Nanobody designs against an Azospirillum helix-turn-helix protein

The starting design is a nanobody that lies against an HTH cro/C1-type domain-containing protein from Azospirillum, using framework residues as well as all three CDRs. Every structure and binding outcome here is predicted, not measured.

Target: MKDEKARGERLRAIRKKAGYSSAEKFAETHGFSAATVRSAENGNRPLTVRNAKIFATQLGVTWQWLYFGDDKHPEAEYAEAVEYLKTLHPRRRAAILQMLRTEAELAQEDQQHTPESR

Starting nanobody: QVQLVESGGGLVQPGGSLRLSCAASGFTVSVYRLAWFRQAPGKEREGVSWLNKKGNTQTYVDSVKDRFTISRHNANNTVYLQMNMLKPEDTAIYYCAAWGPLGGGSSGGPYFYWGQGTQVTVSS

Modelled complex:
């Protein structure tokens, strides 16, 4: 319930910020149903993951941010990291990914081998 | 440190052409959604043309379709708006904008980066 209203409000806000003054303008520009855009924005029908992906592409945001918001779901933060990785030269990207693998493996080993005194 | 700087505005007669440039620094234009907006006197700023992150899909509002062309030159980190067959109704301050999915915004959603604007005046 709260998440569905928040999705609609995020959709409306980013649509306006991206330069589409009305749901109708957004729909006409991209060949969507205006009723579908309006219903998602005002909360009459939930924004589905499928429509979130379609709308986010045209609005220039990740569907994860549109659907989840960045303050409630760490996946939006991960999407930002992914965008930065895409800009790196492949050799630099591979080096960063290896560092992440090493840290993740060490963190898992520490948790599994941390003894409990009893 | 992120900047967008527009240039190329001016005074032109109806039917004339102008090319606007938007030079970006502090980020790479191919990472972000790019758009040109305009604000006519007494009106709200609204989008007129958009370019997807790949740079291969251009979108326009109906009033400028077939007259305006958005493009991007990645090597110069610059976005362009070619405006042909200009009309008095095109008179506005034109702004370049860029935003990414999360470009430094934490709780408020994507950051929008704006240029200072460049004036385009179409009059006889």
């Amino acid at each position: 319930m709260k998440d569905e209203k928040a999705r609609g409000e995020r959709l409306r806000a980013i649509r306006k910020k991206a330069g589409y003054s009305s749901a109708e303008k957004f729909a006409e520009t991209h060949g969507f149903s205006a009723a579908t855009v309006r219903s998602a924005e005002n909360g009459n029908r939930p924004l589905t993951v499928r429509n979130a992906k379609i709308f986010a592409t045209q609005l220039g945001v990740t569907w994860q941010w549109l659907y989840f918001g960045d303050d409630k779901h760490p996946e939006a933060e991960y999407a930002e990291a992914v965008e930065y990785l895409k800009t790196l030269h492949p050799r630099r990207r591979a080096a960063i990914l290896q560092m992440l693998r090493t840290e993740a493996e060490l963190a898992q080993e520490d948790q599994q081998h941390t003894p409990e005194s009893r | 440190q992120v900047q967008l700087v527009e240039s190329g505005g001016g005074l032109v007669q109806p039917g004339g052409s102008l090319r606007l440039s938007c030079a970006a620094s502090g980020f790479t234009v191919s990472v972000y959604r790019l758009a040109w907006f305009r604000q006519a006197p007494g009106k709200e700023r609204e989008g007129v043309s958009w370019l997807n992150k790949k740079g291969n899909t251009q979108t326009y509002v109906d009033s400028v379709k077939d007259r305006f062309t958005i493009s991007r030159h990645n090597a110069n980190n610059t976005v362009y708006l070619q405006m042909n067959m200009l009309k008095p109704e095109d008179t506005a301050i034109y702004y370049c904008a860029a935003w990414g999915p999360l470009g430094g915004g934490s709780s408020g959603g994507p950051y929008f980066y704006w240029g200072q604007g460049t004036q385009v005046t179409v009059s006889s």

Numbering is sequential along each chain. The binder's Phe37, Gly47 and Trp50 gather around target Ala18 to Tyr20, where a helix runs into a loop. In CDR3, Pro110 and Phe112 rest against target Ile14, while Trp99 and Pro101 meet the stretch from target Leu59 to Val61. The binder's Lys53 forms a salt bridge with target Glu83. This design is the first running best.

The R33N, P110N variant has far lower predicted affinity than the running best, and cannot be placed reliably on the target. The binder's Arg33 hydrogen-bonds to target Tyr20 and the Gln58 backbone, while Pro110 lies against target Ile14, Val61 and Trp65. Asparagine probably lacks the reach for the first role and is too polar for the second.

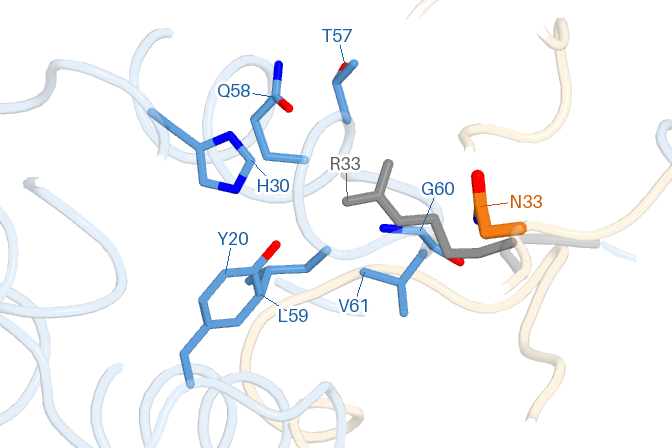
R33N, overlaid on the earlier pose near target Tyr20, Gln58 and Gly60, with the old side chain gray, the new one orange and target residues blue. Each close-up shows one of several predicted models, with close polar atoms joined by dashes; the text follows the consensus of the predictions, so the two can differ.

Predicted binding by the G104R, F112Y variant trails the running best by a wide margin, with no dependable pose. The binder's Gly104 only grazes target Glu80 and Tyr84, whereas Phe112 sits against target Ile14, Lys17 and Ala18. Arginine may crowd the loop, or tyrosine's hydroxyl may suit that largely nonpolar patch poorly.

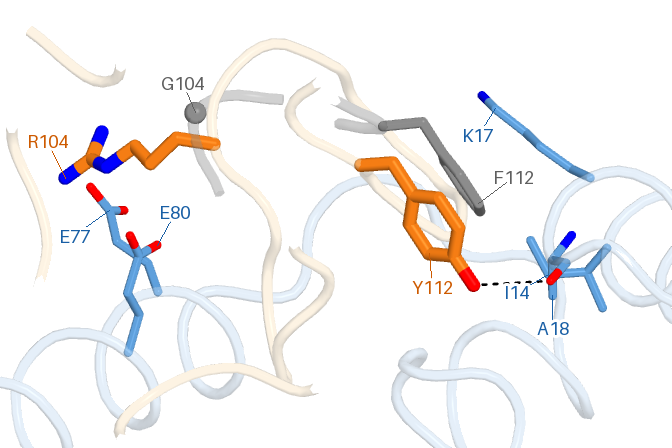
F112Y and G104R with target Ile14, Lys17, Ala18, Glu77 and Glu80.

Here W99L and G109L are examined. Modelled binding is greatly diminished, and the pose becomes uncertain. The binder's Trp99 contacts target Ala18 and hydrogen-bonds to the Leu59 backbone, which a leucine side chain cannot do. Leucine also adds bulk where Gly109 brushes target Trp65 and Asp70, so either change could be responsible.

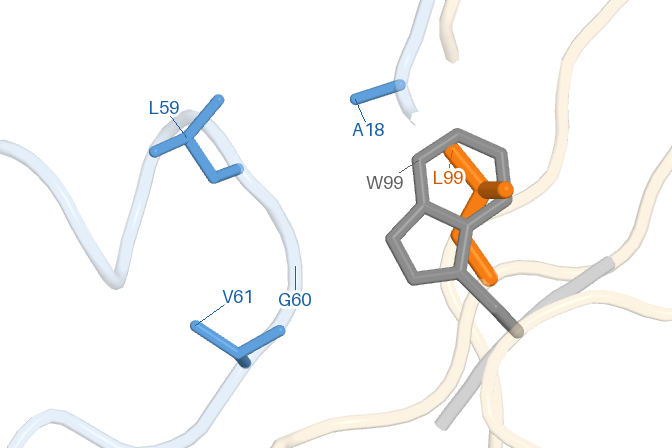
W99L, overlaid on the earlier pose beside target Ala18, Leu59, Gly60 and Val61.

For R33M, P101Y and S106T, the prediction is enhanced binding, and all three enter the running best. The pose shifts. Binder Met33 gives up arginine's hydrogen bonds but still lies against target Gln58 and Gly60. Tyr101 has no consistent contact where proline touched target Val61. Thr106 makes a backbone hydrogen bond to target Trp65, where serine only skimmed Asp70. Binder Leu102 leaves target Glu80, and Pro110 loses Trp65. With so much given up, the contacts do not readily explain the gain.

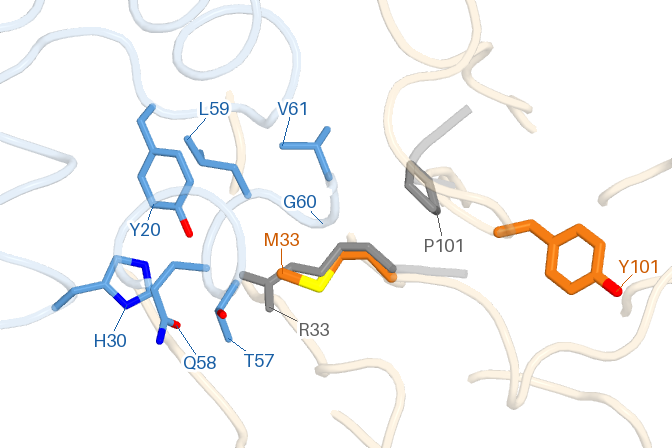
R33M and P101Y with target Tyr20, Gln58, Gly60 and Val61.

One would expect the T106D, S107T, F112Y variant to bind far more weakly than the running best, and it finds no reliable pose. The binder's Thr106 and Ser107 lie by target Trp65, so aspartate may bring an unwelcome charge close to target Asp70. Tyrosine again replaces the phenylalanine against target Ile14, which makes it a suspect too.

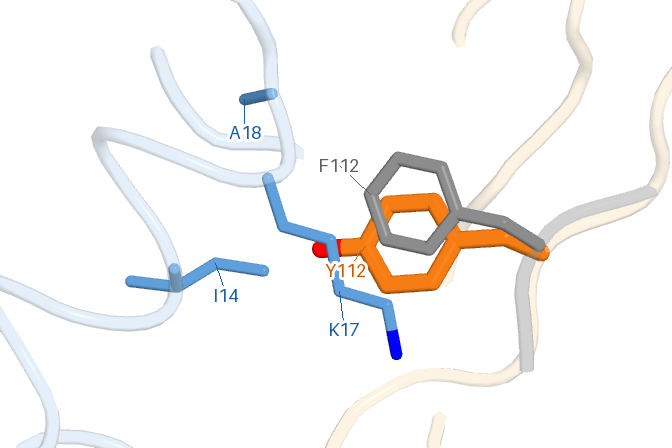
F112Y, overlaid on the earlier pose beside target Ile14, Lys17 and Ala18.

The K53Y, T106V, S107H variant has predicted affinity similar to the running best, which stays. In the binder, Tyr53 hydrogen-bonds to target Glu83 and touches Thr87, where lysine now only grazes Gly60. Val106 loses the bond to target Trp65, His107 drifts toward Asp70 and Asp71, and Tyr101 gains contact with Gly60. The gains and losses may simply cancel.

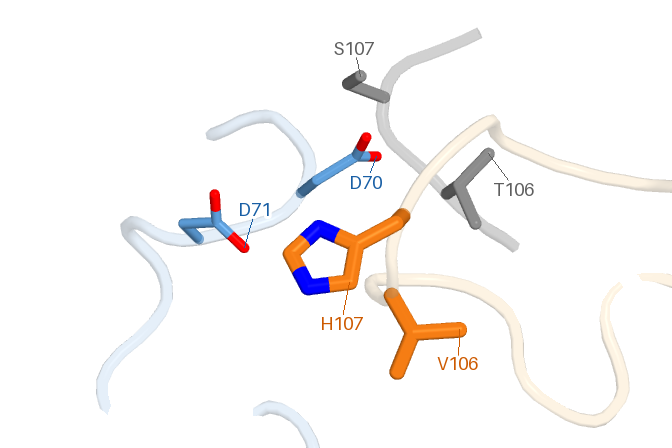
T106V and S107H near target Asp70 and Asp71, with the old binder overlaid on the new pose.

Computed binding by the G108N, Y111V variant trails the running best. Binder position 108 brushes target Trp65 before and after, and position 111 has no consistent target contact in either form. The contacts do not explain the loss, though a change in CDR3 shape could.

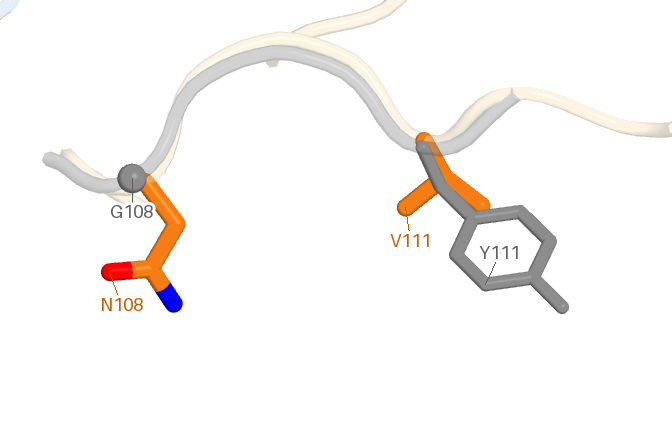
G108N and Y111V, with the old binder overlaid on the new pose and no target residue close enough to draw.

With L102I, G103R and P110G, predicted binding is greatly diminished. Binder positions 102 and 103 lose their light contacts around target Asp71. More tellingly, Pro110 rests on target Ile14 and Val61, while glycine only grazes Lys17. Removing the ring probably costs both nonpolar contact and loop stiffness, although that change is not isolated.

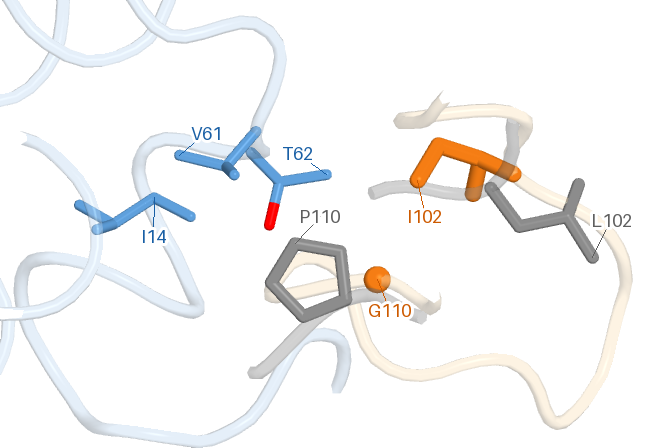
P110G and L102I with target Ile14, Val61 and Thr62.

The prediction for W50E with W99G is sharply reduced binding, without a trustworthy pose. The binder's Trp50 covers target Gly19 and Tyr20 and hydrogen-bonds to the Ala18 backbone, much as Trp99 covers Ala18 and Gly60 and bonds to Leu59. Neither glutamate nor glycine offers a broad ring or a side-chain hydrogen-bond donor.

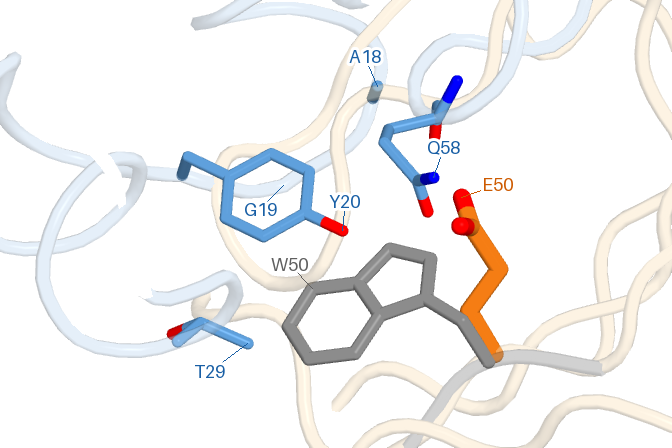
W50E, overlaid on the earlier pose beside target Ala18, Gly19 and Tyr20.

One would expect the G100P, S107T variant to bind about as tightly as the running best, so neither change is kept. Binder position 100 still just touches target Gly60, and Thr107 turns a glancing contact with target Trp65 into a backbone hydrogen bond. Binder Glu46 gains a bond to target Ser21, and Trp99 and Tyr101 add contacts with Gly60, all without net benefit. S107T is tolerated here, which points to T106D or F112Y in the earlier loss.

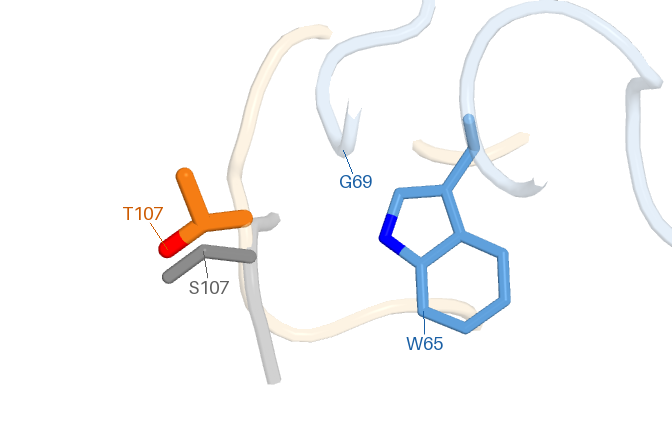
S107T beside target Trp65 and Gly69.

The W50F, G103H, G105A variant has far lower predicted affinity and no settled pose. Phenylalanine keeps an aromatic ring at binder position 50 but cannot hydrogen-bond to the target's Ala18 backbone. Binder Gly103 and Gly105 both lie by target Asp71, the latter making a backbone hydrogen bond, and adding side chains there may also distort the loop.

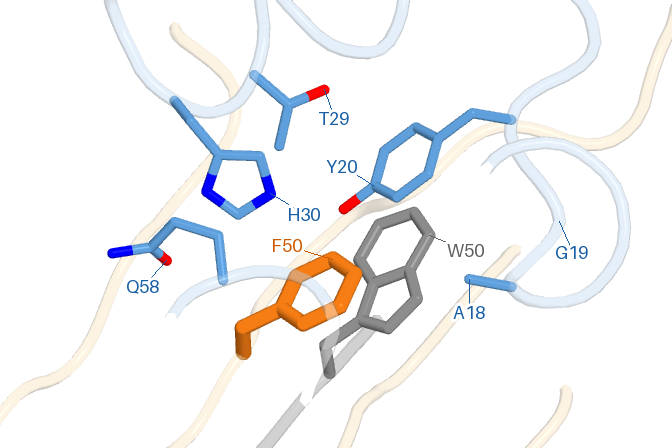
W50F with target Ala18, Gly19, Tyr20 and Gln58.

Predicted binding by the K53P, L102P variant surpasses the running best, and both changes are carried forward. The binder's Lys53 and Leu102 only skim target Gly60 and Asp71 respectively, and neither proline makes a lasting contact. Instead the pose shifts, and binder Tyr101 settles against target Val61 and hydrogen-bonds to the Thr62 backbone. The prolines may help by restraining their loops in a shape that presents this tyrosine.

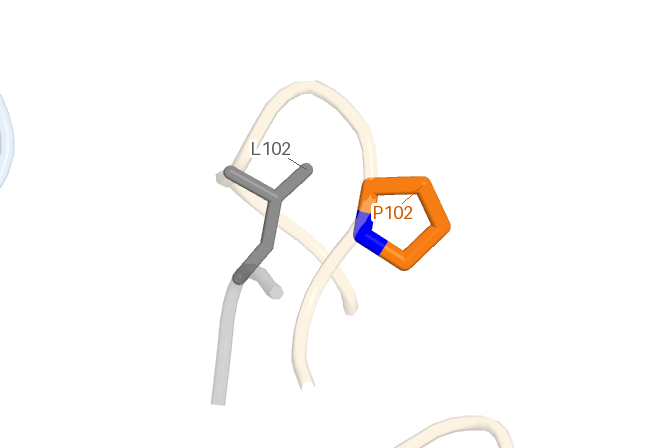
L102P, with the old binder overlaid on the new pose and no target residue close enough to draw.

Here W50L, Y101V and F112M are examined. Modelled binding is greatly diminished, with no reliable placement. The binder loses aromatic rings against target Gly19 and Tyr20, against Val61 and Thr62, and against Ile14. The replacements are hydrophobic, but they are smaller or more flexible and cannot reproduce the hydrogen bonds of Trp50 and Tyr101.

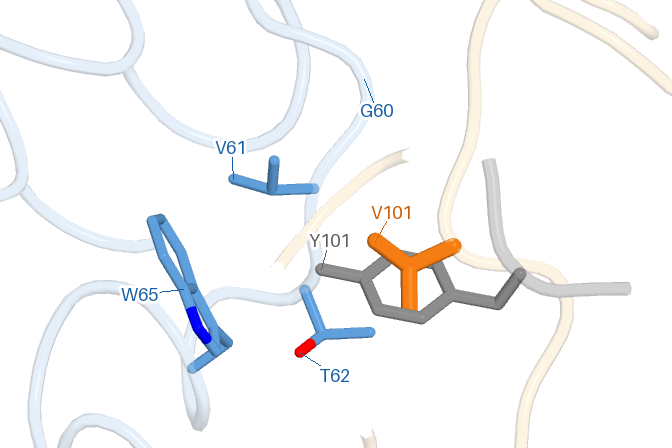
Y101V with target Gly60, Val61, Thr62 and Trp65.

For N56G, Q58T and G108N, the prediction is essentially unchanged binding, and the running best stays. The two CDR2 positions have no regular target contact before or after, although binder Asn52 gains a bond to the target's Thr57 backbone. Asn108, like glycine, only skirts target Trp65 and Asp70. Its tolerance here suggests that Y111V caused the earlier loss, though the background differs.

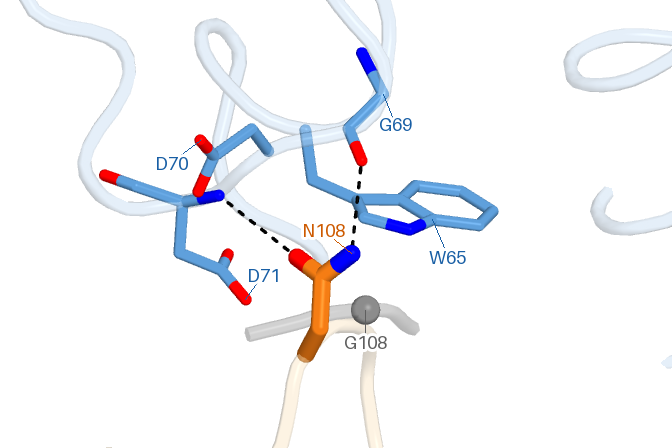
G108N near target Trp65, Gly69, Asp70 and Asp71.

One would expect the W99Y, Y101W variant to bind far more weakly than the running best. Binder Tyr99 keeps the bond to target Leu59 and the contact with Gly60, but loses Ala18. Trp101 spreads from target Val61 and Thr62 onto Trp65 and Asp71, but lacks tyrosine's bond to the Thr62 backbone. Broader contact apparently does not make up for those specific losses.

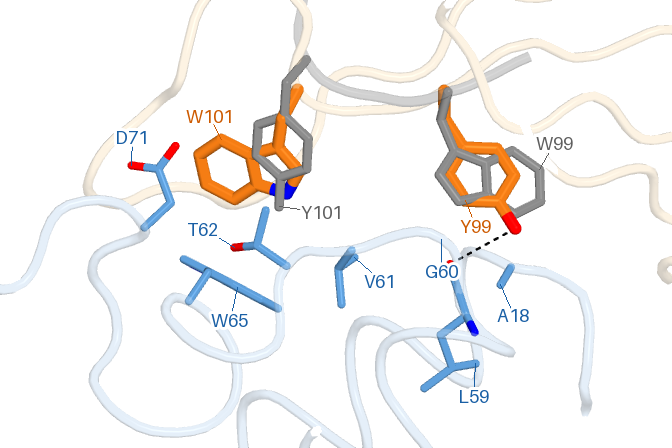
Y101W and W99Y with target Ala18, Leu59, Val61, Thr62 and Trp65.

The M33H, Y101F variant has far lower predicted affinity, and its pose is unresolved. Histidine puts a rigid, polar ring where the binder's Met33 lies against target Gly60. Phenylalanine removes the hydroxyl that probably bonds Tyr101 to the target's Thr62 backbone. Either could account for the drop.

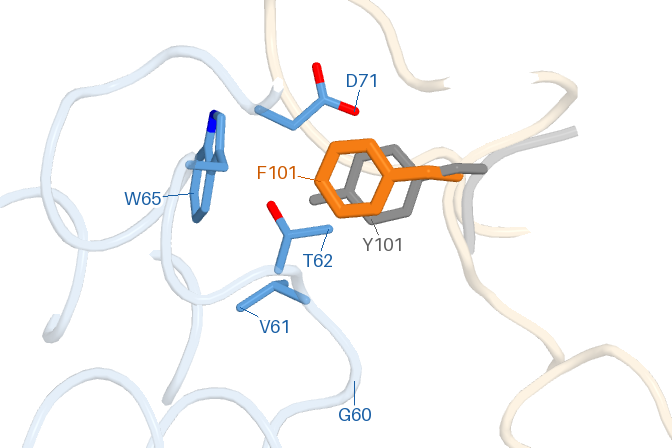
Y101F with target Gly60, Val61, Thr62, Trp65 and Asp71.

Computed binding by the W50H, P110I variant falls far behind the running best, with no dependable pose. Histidine can donate a hydrogen bond, but may be too small to cover target Gly19 and Tyr20 as the binder's Trp50 does. Isoleucine is nonpolar enough for target Ile14 and Val61, but lacks Pro110's constraint on the backbone.

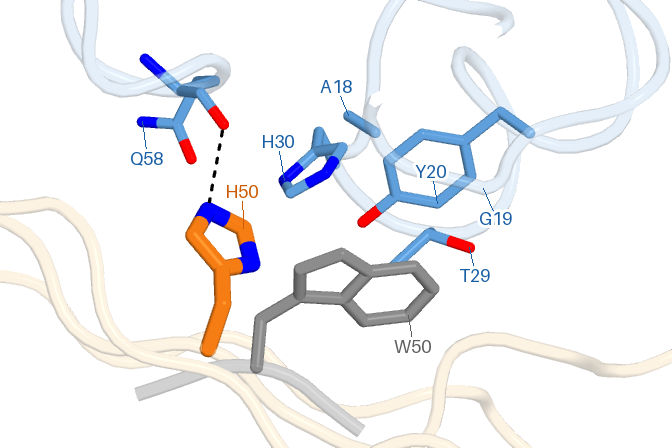
W50H with target Ala18, Gly19, Tyr20 and Gln58.

The best design overall carries R33M, K53P, P101Y, L102P and S106T. It is predicted to bind far better than the start, with a confidently modelled interface.

Final nanobody: QVQLVESGGGLVQPGGSLRLSCAASGFTVSVYMLAWFRQAPGKEREGVSWLNPKGNTQTYVDSVKDRFTISRHNANNTVYLQMNMLKPEDTAIYYCAAWGYPGGGTSGGPYFYWGQGTQVTVSS

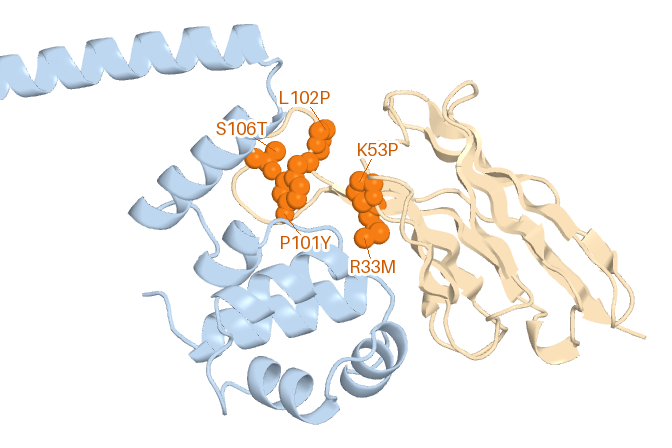
The final complex, with the target pale blue, the binder pale orange and side chains that differ from the start as orange spheres.

The predictions favor a binder that covers the target's two short loops with aromatic rings and hydrogen-bonds to the backbone in and beside them. Binder Trp50 does this at target Ala18 to Tyr20, Trp99 at Leu59 and Gly60, and Tyr101 at Val61 and Thr62. Around target Ile14, they favor the nonpolar rings of binder Pro110 and Phe112. The framework contributes too: Phe37 rests on target Ala18 and Gly19, Gly47 bonds backbone to backbone with Gly19, and Glu46 forms a salt bridge with Lys25. Binder Asp62 sits near target Glu28, a possible repulsion that remains untested.

The favored supporting residues are methionine at binder position 33, against target Gly60, and prolines at 53 and 102, which seem to act through loop shape. Extra contacts near target Glu83 or Asp70 bring no evident predicted gain. The changes to avoid are replacements of Trp50, Trp99, Tyr101, Pro110 or Phe112, even conservative ones. Every variant that replaces one of them is predicted to bind far worse, although each carries other changes, so no position's share is established separately.